The target is a bacterial protein of the DUF3501 family, possibly one domain of it: MMQPVTIDEVRNIAEYEVWREEWRPRMIAMKDRRRVRVGGHLTFLFENHDTVLYQVQEMMRIERIVRRHEIEHEIRTYNELIPKANGLCASLLIEYETPEERAVWLRKLLGLENHVWFLVGETAPVKASFDTRQISTDRISSVQYVSFQFSPEQAKLFSNAAKLVVDHPEYTAEAVLTAAQLAELSADFR

The starting binder is a 65-residue minibinder: MKAEEVIQIAIRLIKEYPDNVKIKEETIEIVEKLLAEIAKIGPLDDFEIMAFDRLENKVEEAKKR

Predicted structure:
């Protein structure tokens, strides 16, 4: 089971700035292997312990979060993205070229939370669970948090073949995971 | 100017107000202009997209006060 980020792992901003120079390129490379693009505008970035730590450290840096209780709040917030046993969690990024296009599509993609699936071999489709705090009555947020829970059989089969499917009426697309993506994400099940 | 630098400026403006104090309308207008400038800066990386979304949420919450 993947372990949560702890306060003991978190460097203060000054220490992080130094470490960031060598660590950030490694994190970019890891995130590239954990990225699955479905169609032209939906990017799933699958989270693990290290990407959660990266998110906490980068938020501390950009927002200048220095007080311990605020850092602990960040840790609690982003630890929600740590996948459970035989699970995957992703940050879903909805990307469009212009603000006008983005605004139109965030309205059109209402209901997206009912239209995202993982297909693993010939097993039954696995429906995504969305954090509905990112959905309003008239639009969705451009960042969504999604999770998938697999049976033990599905977790064993995942490294052979998996496909991410979006079947929303306004947005239909799929992505067959590459060997590199399958290997990287299968590690989350151990 | 990089997107993250504009984001930091906007965050600093909001943080000058304690949580229990209503942010001045003038400050909200400045922050909204900064958000518009971020949209004009080239493609955002994945962290910048998340930071921008979080900033948008903070502005929307501030407007409700």
């Amino acid at each position: 089971m993947m372990q949560p980020v702890t306060i003991d792992e978190v460097r203060n901003i000054a220490e992080y700035e130094v470490w960031r120079e060598e660590w950030r390129p490694r994190m970019i490379a890891m995130k590239d292997r954990r990225r699955v693009r479905v169609g032209g505008h939906l990017t799933f970035l699958f989270e693990n312990h290290d990407t959660v730590l990266y998110q906490v450290q980068e938020m501390m840096r950009i927002e200048r979060i220095v007080r311990r209780h605020e850092i602990e709040h960040e840790i609690r917030t982003y630890n929600e993205l740590i996948p459970k046993a035989n699970g995957l969690c992703a940050s879903l990024l909805i990307e469009y070229e212009t603000p006008e296009e983005r605004a139109v599509w965030l309205r059109k993609l209402l209901g997206l939370e009912n239209h995202v699936w993982f297909l693993v071999g010939e097993t039954a489709p696995v429906k995504a669970s969305f954090d509905t705090r990112q959905i309003s009555t008239d639009r969705i947020s451009s960042v969504q948090y999604v999770s998938f829970q697999f049976s033990p059989e599905q977790a064993k089969l995942f490294s052979n073949a998996a496909k991410l499917v979006v079947d929303h009426p306004e947005y239909t697309a799929e992505a067959v995971l590459t060997a590199a993506q399958l290997a990287e994400l299968s590690a989350d099940f151990r | 100017m990089k997107a993250e630098e504009v984001i930091q400026i906007a965050i600093r403006l909001i943080k000058e107000y304690p949580d229990n104090v209503k942010i001045k309308e003038e400050t909200i207008e400045i922050v909204e202009k900064l958000l518009a400038e971020i949209a004009k800066i080239g493609p955002l990386d994945d962290f910048e997209i998340m930071a921008f979304d979080r900033l948008e949420n903070k502005v929307e919450e501030a407007k409700k006060r």

The site combines target helices, strands and loops. Leu93 and Val143 offer a hydrophobic patch on the strands, Met59 and Ile62 offer another on a helix, and Ser141 and Ser142 lie in a loop. Charged residues surround them, including Arg24, Lys31, Arg35, Glu63, Arg102 and Arg139. The binder meets this surface mainly with its third helix.

All structures and binding effects here are computed predictions, not measurements. Each mutant is built on, and compared with, the best design so far, called the template.

The first mutant changes binder Ala39 to Glu and Ala51 to Ser. Ala39, in the second helix, rests against target Pro99, while Ala51, in the third, grazes target Met59 and Ile62. The predicted result is impaired binding, so the template stays. Both new residues keep the same neighbors, but binder Asp45 loses its salt bridge to target Arg24. Polar groups may be poorly suited to these nonpolar contacts, though the two effects cannot be separated.

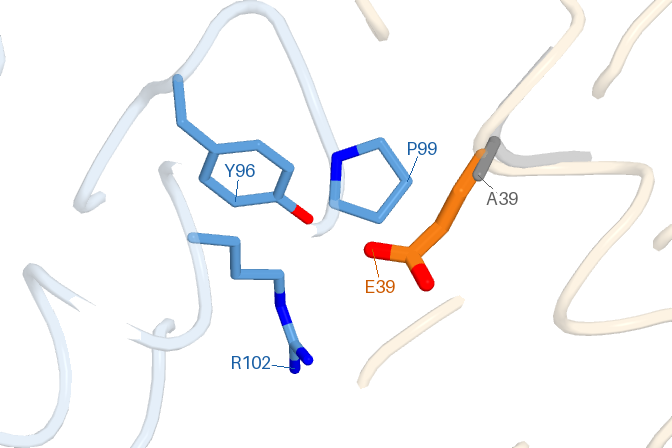
Binder Ala39 to Glu near target Tyr96, Pro99 and Arg102, with the old side chain gray, the new one orange and target residues blue. In every panel, a dashed line is a polar contact in that particular model; a bond that most other predictions lack is treated as absent in the text.

Next come Ala39 to Leu and Ile49 to Phe. Ala39 touches target Pro99, and Ile49, in the third helix, lies against target Leu93 and Glu95. This pair is predicted to strengthen the interaction, and the mutant becomes the template. Leu39 reaches target Arg102 as well as Pro99, and Phe49 extends its contacts to target Ser142 and Val143. Binder Phe52 also settles against Arg102. The larger hydrophobic side chains probably fill space that was empty.

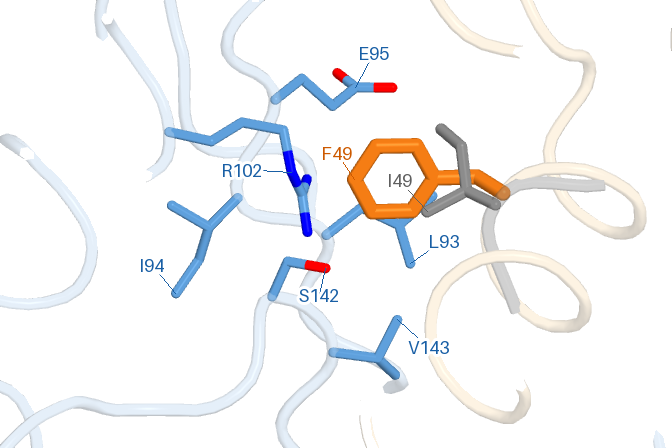
Binder Ile49 to Phe among target Leu93, Ile94, Glu95, Arg102, Ser142 and Val143.

Now consider Glu4 to Asp, Lys15 to Arg and Asp45 to Tyr. In the first helix, Glu4 pairs with target Arg61 and touches Ile62, and Lys15 hydrogen-bonds to the backbone of target Glu63. Asp45, in a loop, pairs with target Arg24. We would expect binding far weaker than the template's, and the template is kept. Asp4 and Arg15 preserve the polar contacts, although Asp4 no longer reaches Ile62. Tyr45 only brushes Arg24, making the lost salt bridge a plausible cause.

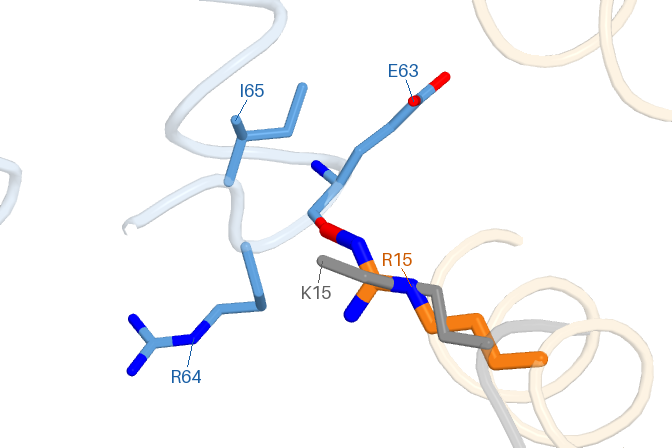
Binder Lys15 to Arg beside target Glu63, Arg64 and Ile65.

Another mutant combines Lys2 to Thr with Asp53 to Ser. Lys2 has no lasting target contact, whereas Asp53, in the third helix, hydrogen-bonds to target Ser142 and the backbone of Ser142 and Val143. The mutant keeps about the same predicted affinity and is not adopted. Thr2 stays clear of the target, while Ser53 bonds to target Ser141, Ser142 and the Val143 backbone. A small hydrogen-bonding group seems sufficient here, with or without charge.

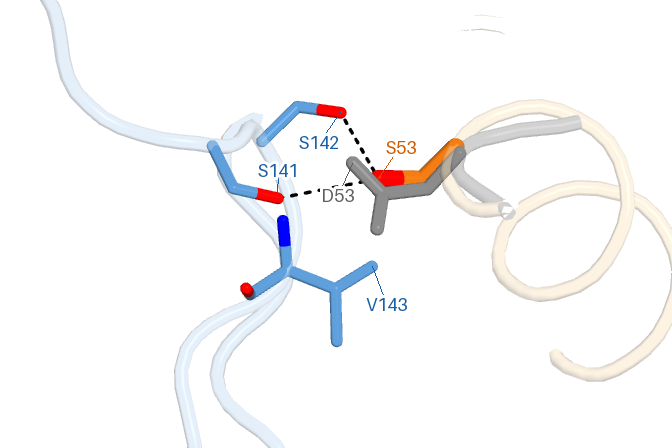
Binder Asp53 to Ser beside target Ser141, Ser142 and Val143.

Asp53 to Ser is then paired with Met50 to Ile. Asp53 holds the target's serine loop, and Met50 makes only glancing contacts, including with target Gln55, Leu93 and Val143. Predicted affinity is similar to the template's, so neither mutation is kept. Ser53 repeats its hydrogen bonds, and Ile50 sits more firmly against Gln55 and Val143. Exchanging one medium-sized hydrophobic residue for another apparently matters little.

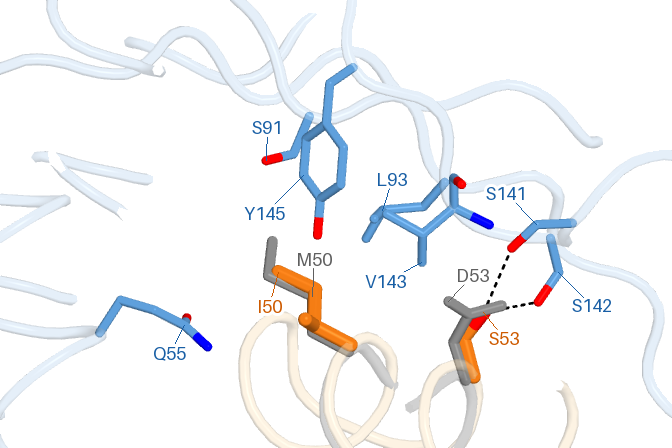
Binder Met50 to Ile and Asp53 to Ser near target Gln55, Leu93, Ser141, Ser142 and Val143.

The next mutations are Arg12 to Gln, Phe52 to His and Asn57 to Asp. Arg12 has no steady partner, Phe52 leans on target Arg102, and Asn57 hydrogen-bonds to target Ser141. Against the template, this is predicted to be the weaker binder, and it is set aside. Gln12 grazes target Glu63 and Arg64, His52 loosens the contact with Arg102, and Asp57 finds no partner. Binder Asp53 also loses its bonds to the target backbone. Perhaps Asp53 and Asp57, a helical turn apart, repel each other and disturb this part of the interface.

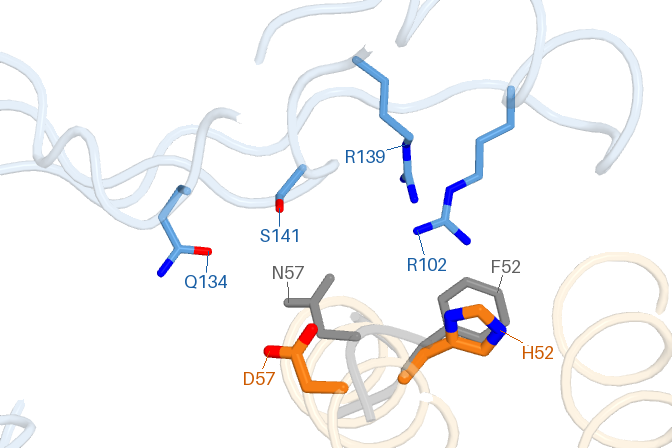
Binder Asn57 to Asp and Phe52 to His near target Arg102, Gln134, Arg139 and Ser141.

The binder is now changed by Phe47 to Ser, Asp53 to Ser and Asn57 to Asp. Phe47, early in the third helix, lies against target Gln55, Glu58, Met59 and Ile62, while Asp53 and Asn57 bond to the serine loop. What follows in the prediction is enhanced binding, and this mutant becomes the template. Ser47 hydrogen-bonds to target Gln55 and still touches Glu58. Ser53 holds the loop, and Asp57 both bonds to target Ser141 and forms a salt bridge with Arg139. The first helix gives up its packing against target Ile62, though binder Gln8 now bonds to that residue's backbone. A neutral residue at 53 may free Asp57 to engage the target, but no mutant isolates this from the change at 47.

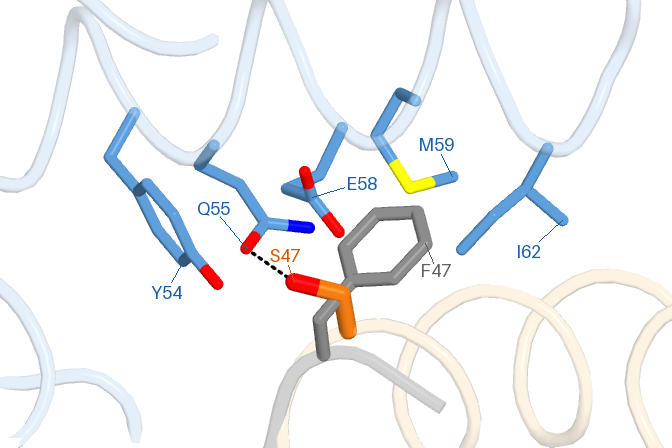
Binder Phe47 to Ser near target Tyr54, Gln55, Glu58, Met59 and Ile62.

Three positions then return to their starting residues: Leu39 to Ala, Phe49 to Ile and Asp57 to Asn. Leu39 touches target Thr98, Pro99 and Arg102, Phe49 spans target Leu93, Glu95, Ser142 and Val143, and Asp57 pairs with target Arg139. These reversions are predicted to weaken the interaction, so the template stands. Ala39 retains only Pro99, Ile49 only Leu93 and Glu95, and Asn57 trades the salt bridge for a hydrogen bond. This supports the value of the three template residues as a group.

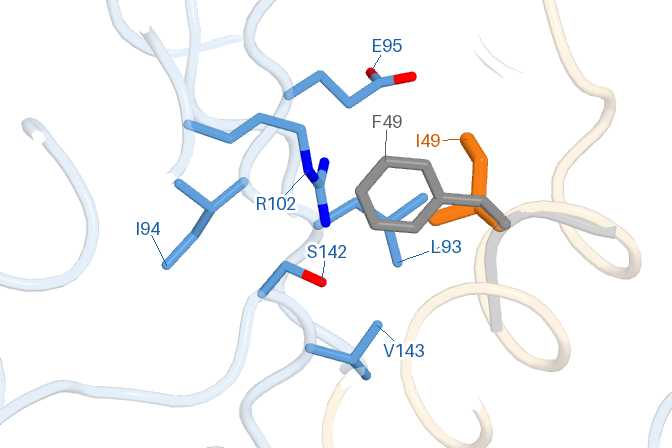
Binder Phe49 to Ile among target Leu93, Ile94, Glu95, Arg102, Ser142 and Val143.

Take next Ala36 to Asn with Met50 to Ile. Ala36, in the second helix, just reaches target Pro99, and Met50 now rests on target Gln55 and Leu93. We would expect binding on par with the template's, which remains in place. Asn36 presses closer to Pro99, and Ile50 contacts target Met59, Leu93 and Val143, while binder Leu39 loses target Thr98. The packing seems to be rearranged without improving.

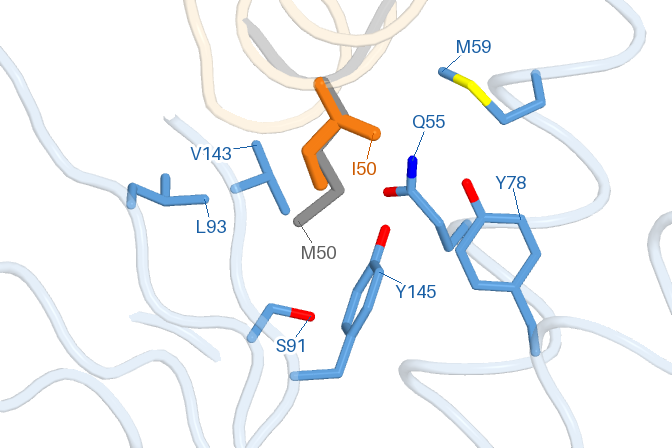
Binder Met50 to Ile near target Gln55, Met59, Tyr78, Leu93 and Val143.

Two residues then trade places, through Phe49 to Ser and Ser53 to Phe. Phe49 covers the target's Leu93 and Val143 patch, and Ser53 bonds to the adjoining loop. The mutant loses a great deal of predicted affinity and is discarded. Ser49 hardly reaches target Leu93 and Glu95, while Phe53 lies against target Arg102 and Ser142 without the hydrogen bonds. The composition is unchanged, so placement is the likely lesson: the ring suits the hydrophobic patch and the hydroxyl suits the loop.

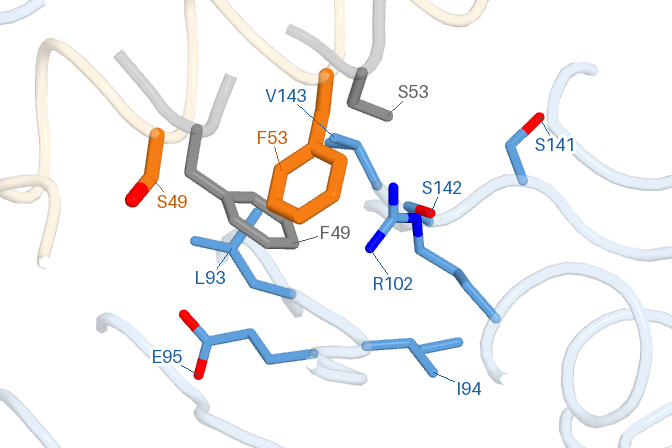
Binder Ser53 to Phe and Phe49 to Ser near target Leu93, Glu95, Arg102, Ser141, Ser142 and Val143.

Next are Phe52 to Leu and Arg54 to Val. Phe52 leans on target Arg102. Arg54 forms salt bridges with target Glu63 and Glu74, hydrogen-bonds to Tyr78 and touches Met59. Predicted affinity comes out similar, and the template is unchanged. Leu52 only skims Arg102, and Val54 loses all steady contact with the target. The contacts do not explain why so much can be given up at so little cost.

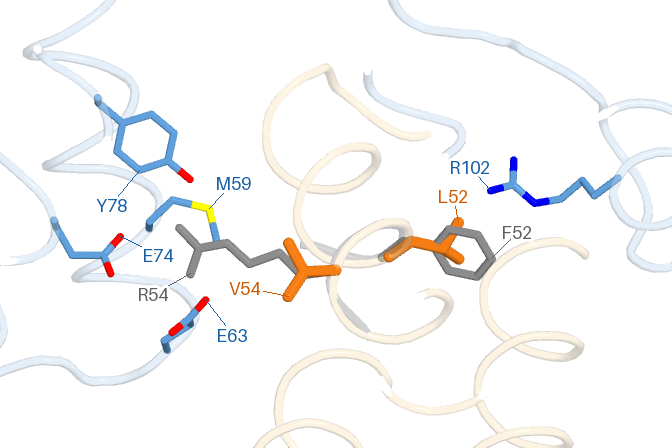
Binder Arg54 to Val and Phe52 to Leu near target Met59, Glu63, Glu74, Tyr78 and Arg102.

Another mutant carries Glu4 to Asp, Ile11 to Tyr and Asp46 to Phe. Glu4 pairs with target Arg61, Ile11 touches target Glu63, and Asp46, at the start of the third helix, forms salt bridges with target Lys31 and Arg35. The model makes this a weaker binder than the template, so it is dropped. Asp4 keeps its pairing, and Tyr11 adds a hydrogen bond to Glu63. Phe46 contacts target Lys31, Leu45, Ser91 and Leu93, but that packing may not repay the lost charge pairing.

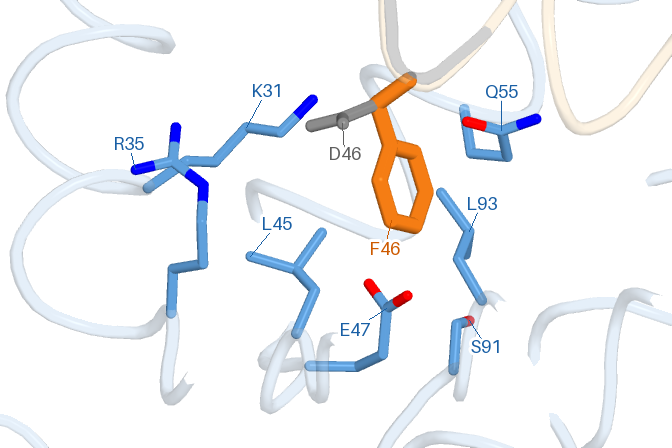
Binder Asp46 to Phe near target Lys31, Arg35, Leu45, Ser91 and Leu93.

The binder is next changed by Phe52 to Lys and Glu60 to Gly. These third-helix residues rest against target Arg102 and Arg139, respectively. The computed effect is impaired binding, and the template stays. Lys52 brings a positive charge close to Arg102, Gly60 makes no lasting contact, and binder Leu39 loses its hold on Arg102. Charge repulsion is a likely contributor, although glycine may also destabilize the helix.

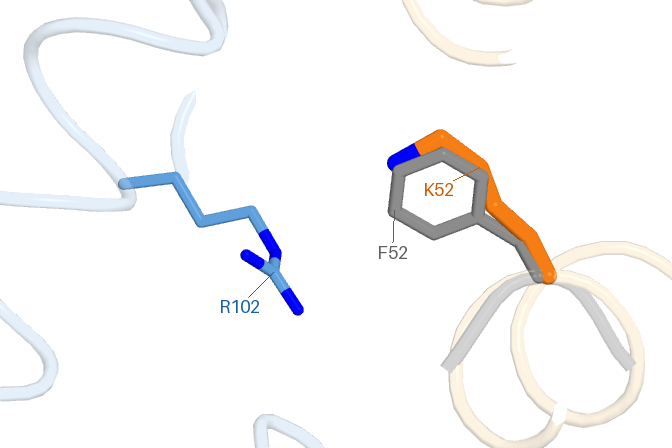
Binder Phe52 to Lys beside target Arg102.

Now come Lys2 to Thr, Arg12 to Gln and Ala36 to Asn. Lys2 and Arg12 have no steady target partners, and Ala36 grazes target Pro99. Together the mutations are predicted to leave the interaction about as it was, and none is carried forward. Thr2 and Gln12 remain unengaged, Asn36 packs against Pro99, and binder Leu39 again loses target Thr98. These positions appear peripheral.

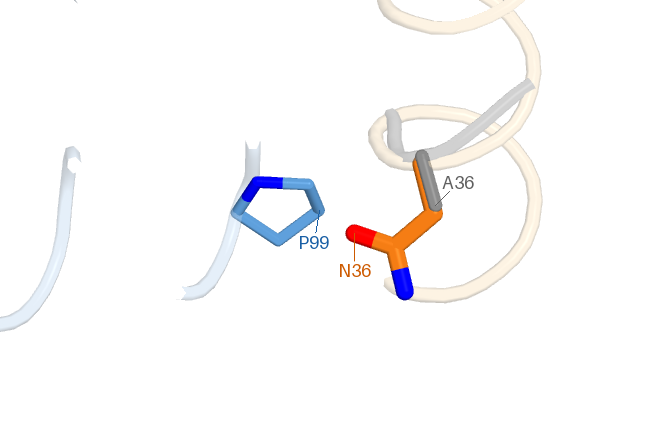
Binder Ala36 to Asn beside target Pro99.

A further mutant combines Met50 to Ile, Phe52 to His and Glu61 to Ala. Met50 touches target Gln55 and Leu93, Phe52 touches target Arg102, and Glu61 has no steady partner. We would expect binding comparable to the template's, which is retained. Ile50 adds target Met59 to its neighbors, His52 makes only light contact with Arg102, and Ala61 remains uninvolved. Since His52 is tolerated here, it is less likely to explain the earlier setback on its own.

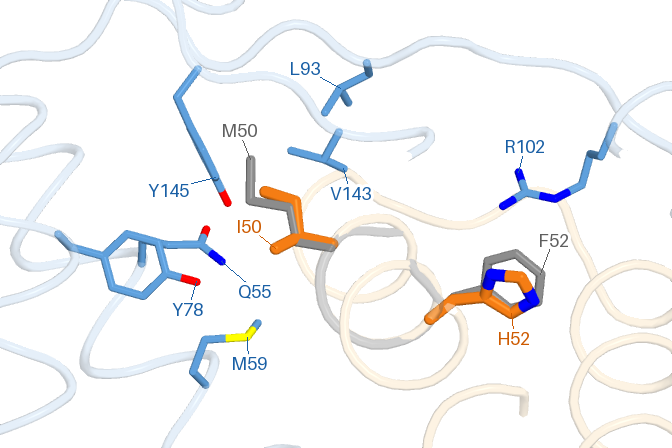
Binder Met50 to Ile and Phe52 to His near target Gln55, Met59, Leu93, Arg102 and Val143.

The best design overall is therefore the template carrying Ala39 to Leu, Phe47 to Ser, Ile49 to Phe, Asp53 to Ser and Asn57 to Asp. Its interface is modelled with confidence, and it is predicted to bind far better than the starting binder.

Its sequence is: MKAEEVIQIAIRLIKEYPDNVKIKEETIEIVEKLLAEILKIGPLDDSEFMAFSRLEDKVEEAKKR

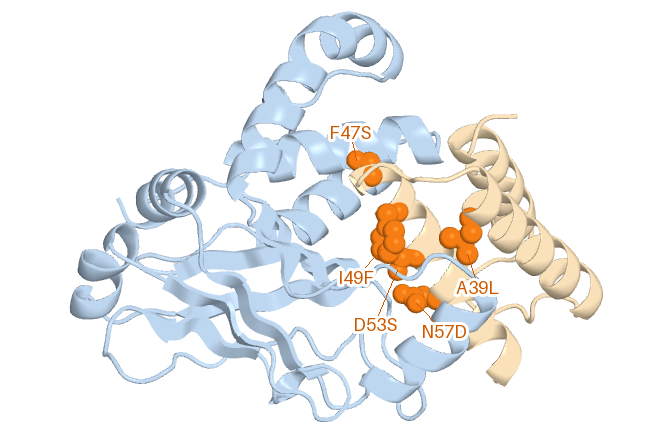
The final complex, with the target pale blue, the binder pale orange and the side chains that differ from the start shown as orange spheres.

For this target, the predictions favor a third helix with a large hydrophobic residue at binder position 49, over target Leu93 and Val143, supported by leucine at 39 against target Pro99 and Arg102. They favor a small hydrogen-bonding residue at 53 for the target's serine loop, together with aspartate at 57 for target Arg139 and serine at 47 for target Gln55. Acidic residues at 45 and 46, facing target Arg24, Lys31 and Arg35, appear worth keeping. Because the mutations came in groups, these individual assignments remain inferences.

There is more freedom at binder positions 2, 12, 36 and 61, and even at 54. Position 50 accepts methionine or isoleucine, and 52 can take several uncharged side chains. The predictions argue against shrinking 49 while adding bulk at 53, replacing the acids at 45 or 46 with aromatic rings, and placing a positive charge next to target Arg102.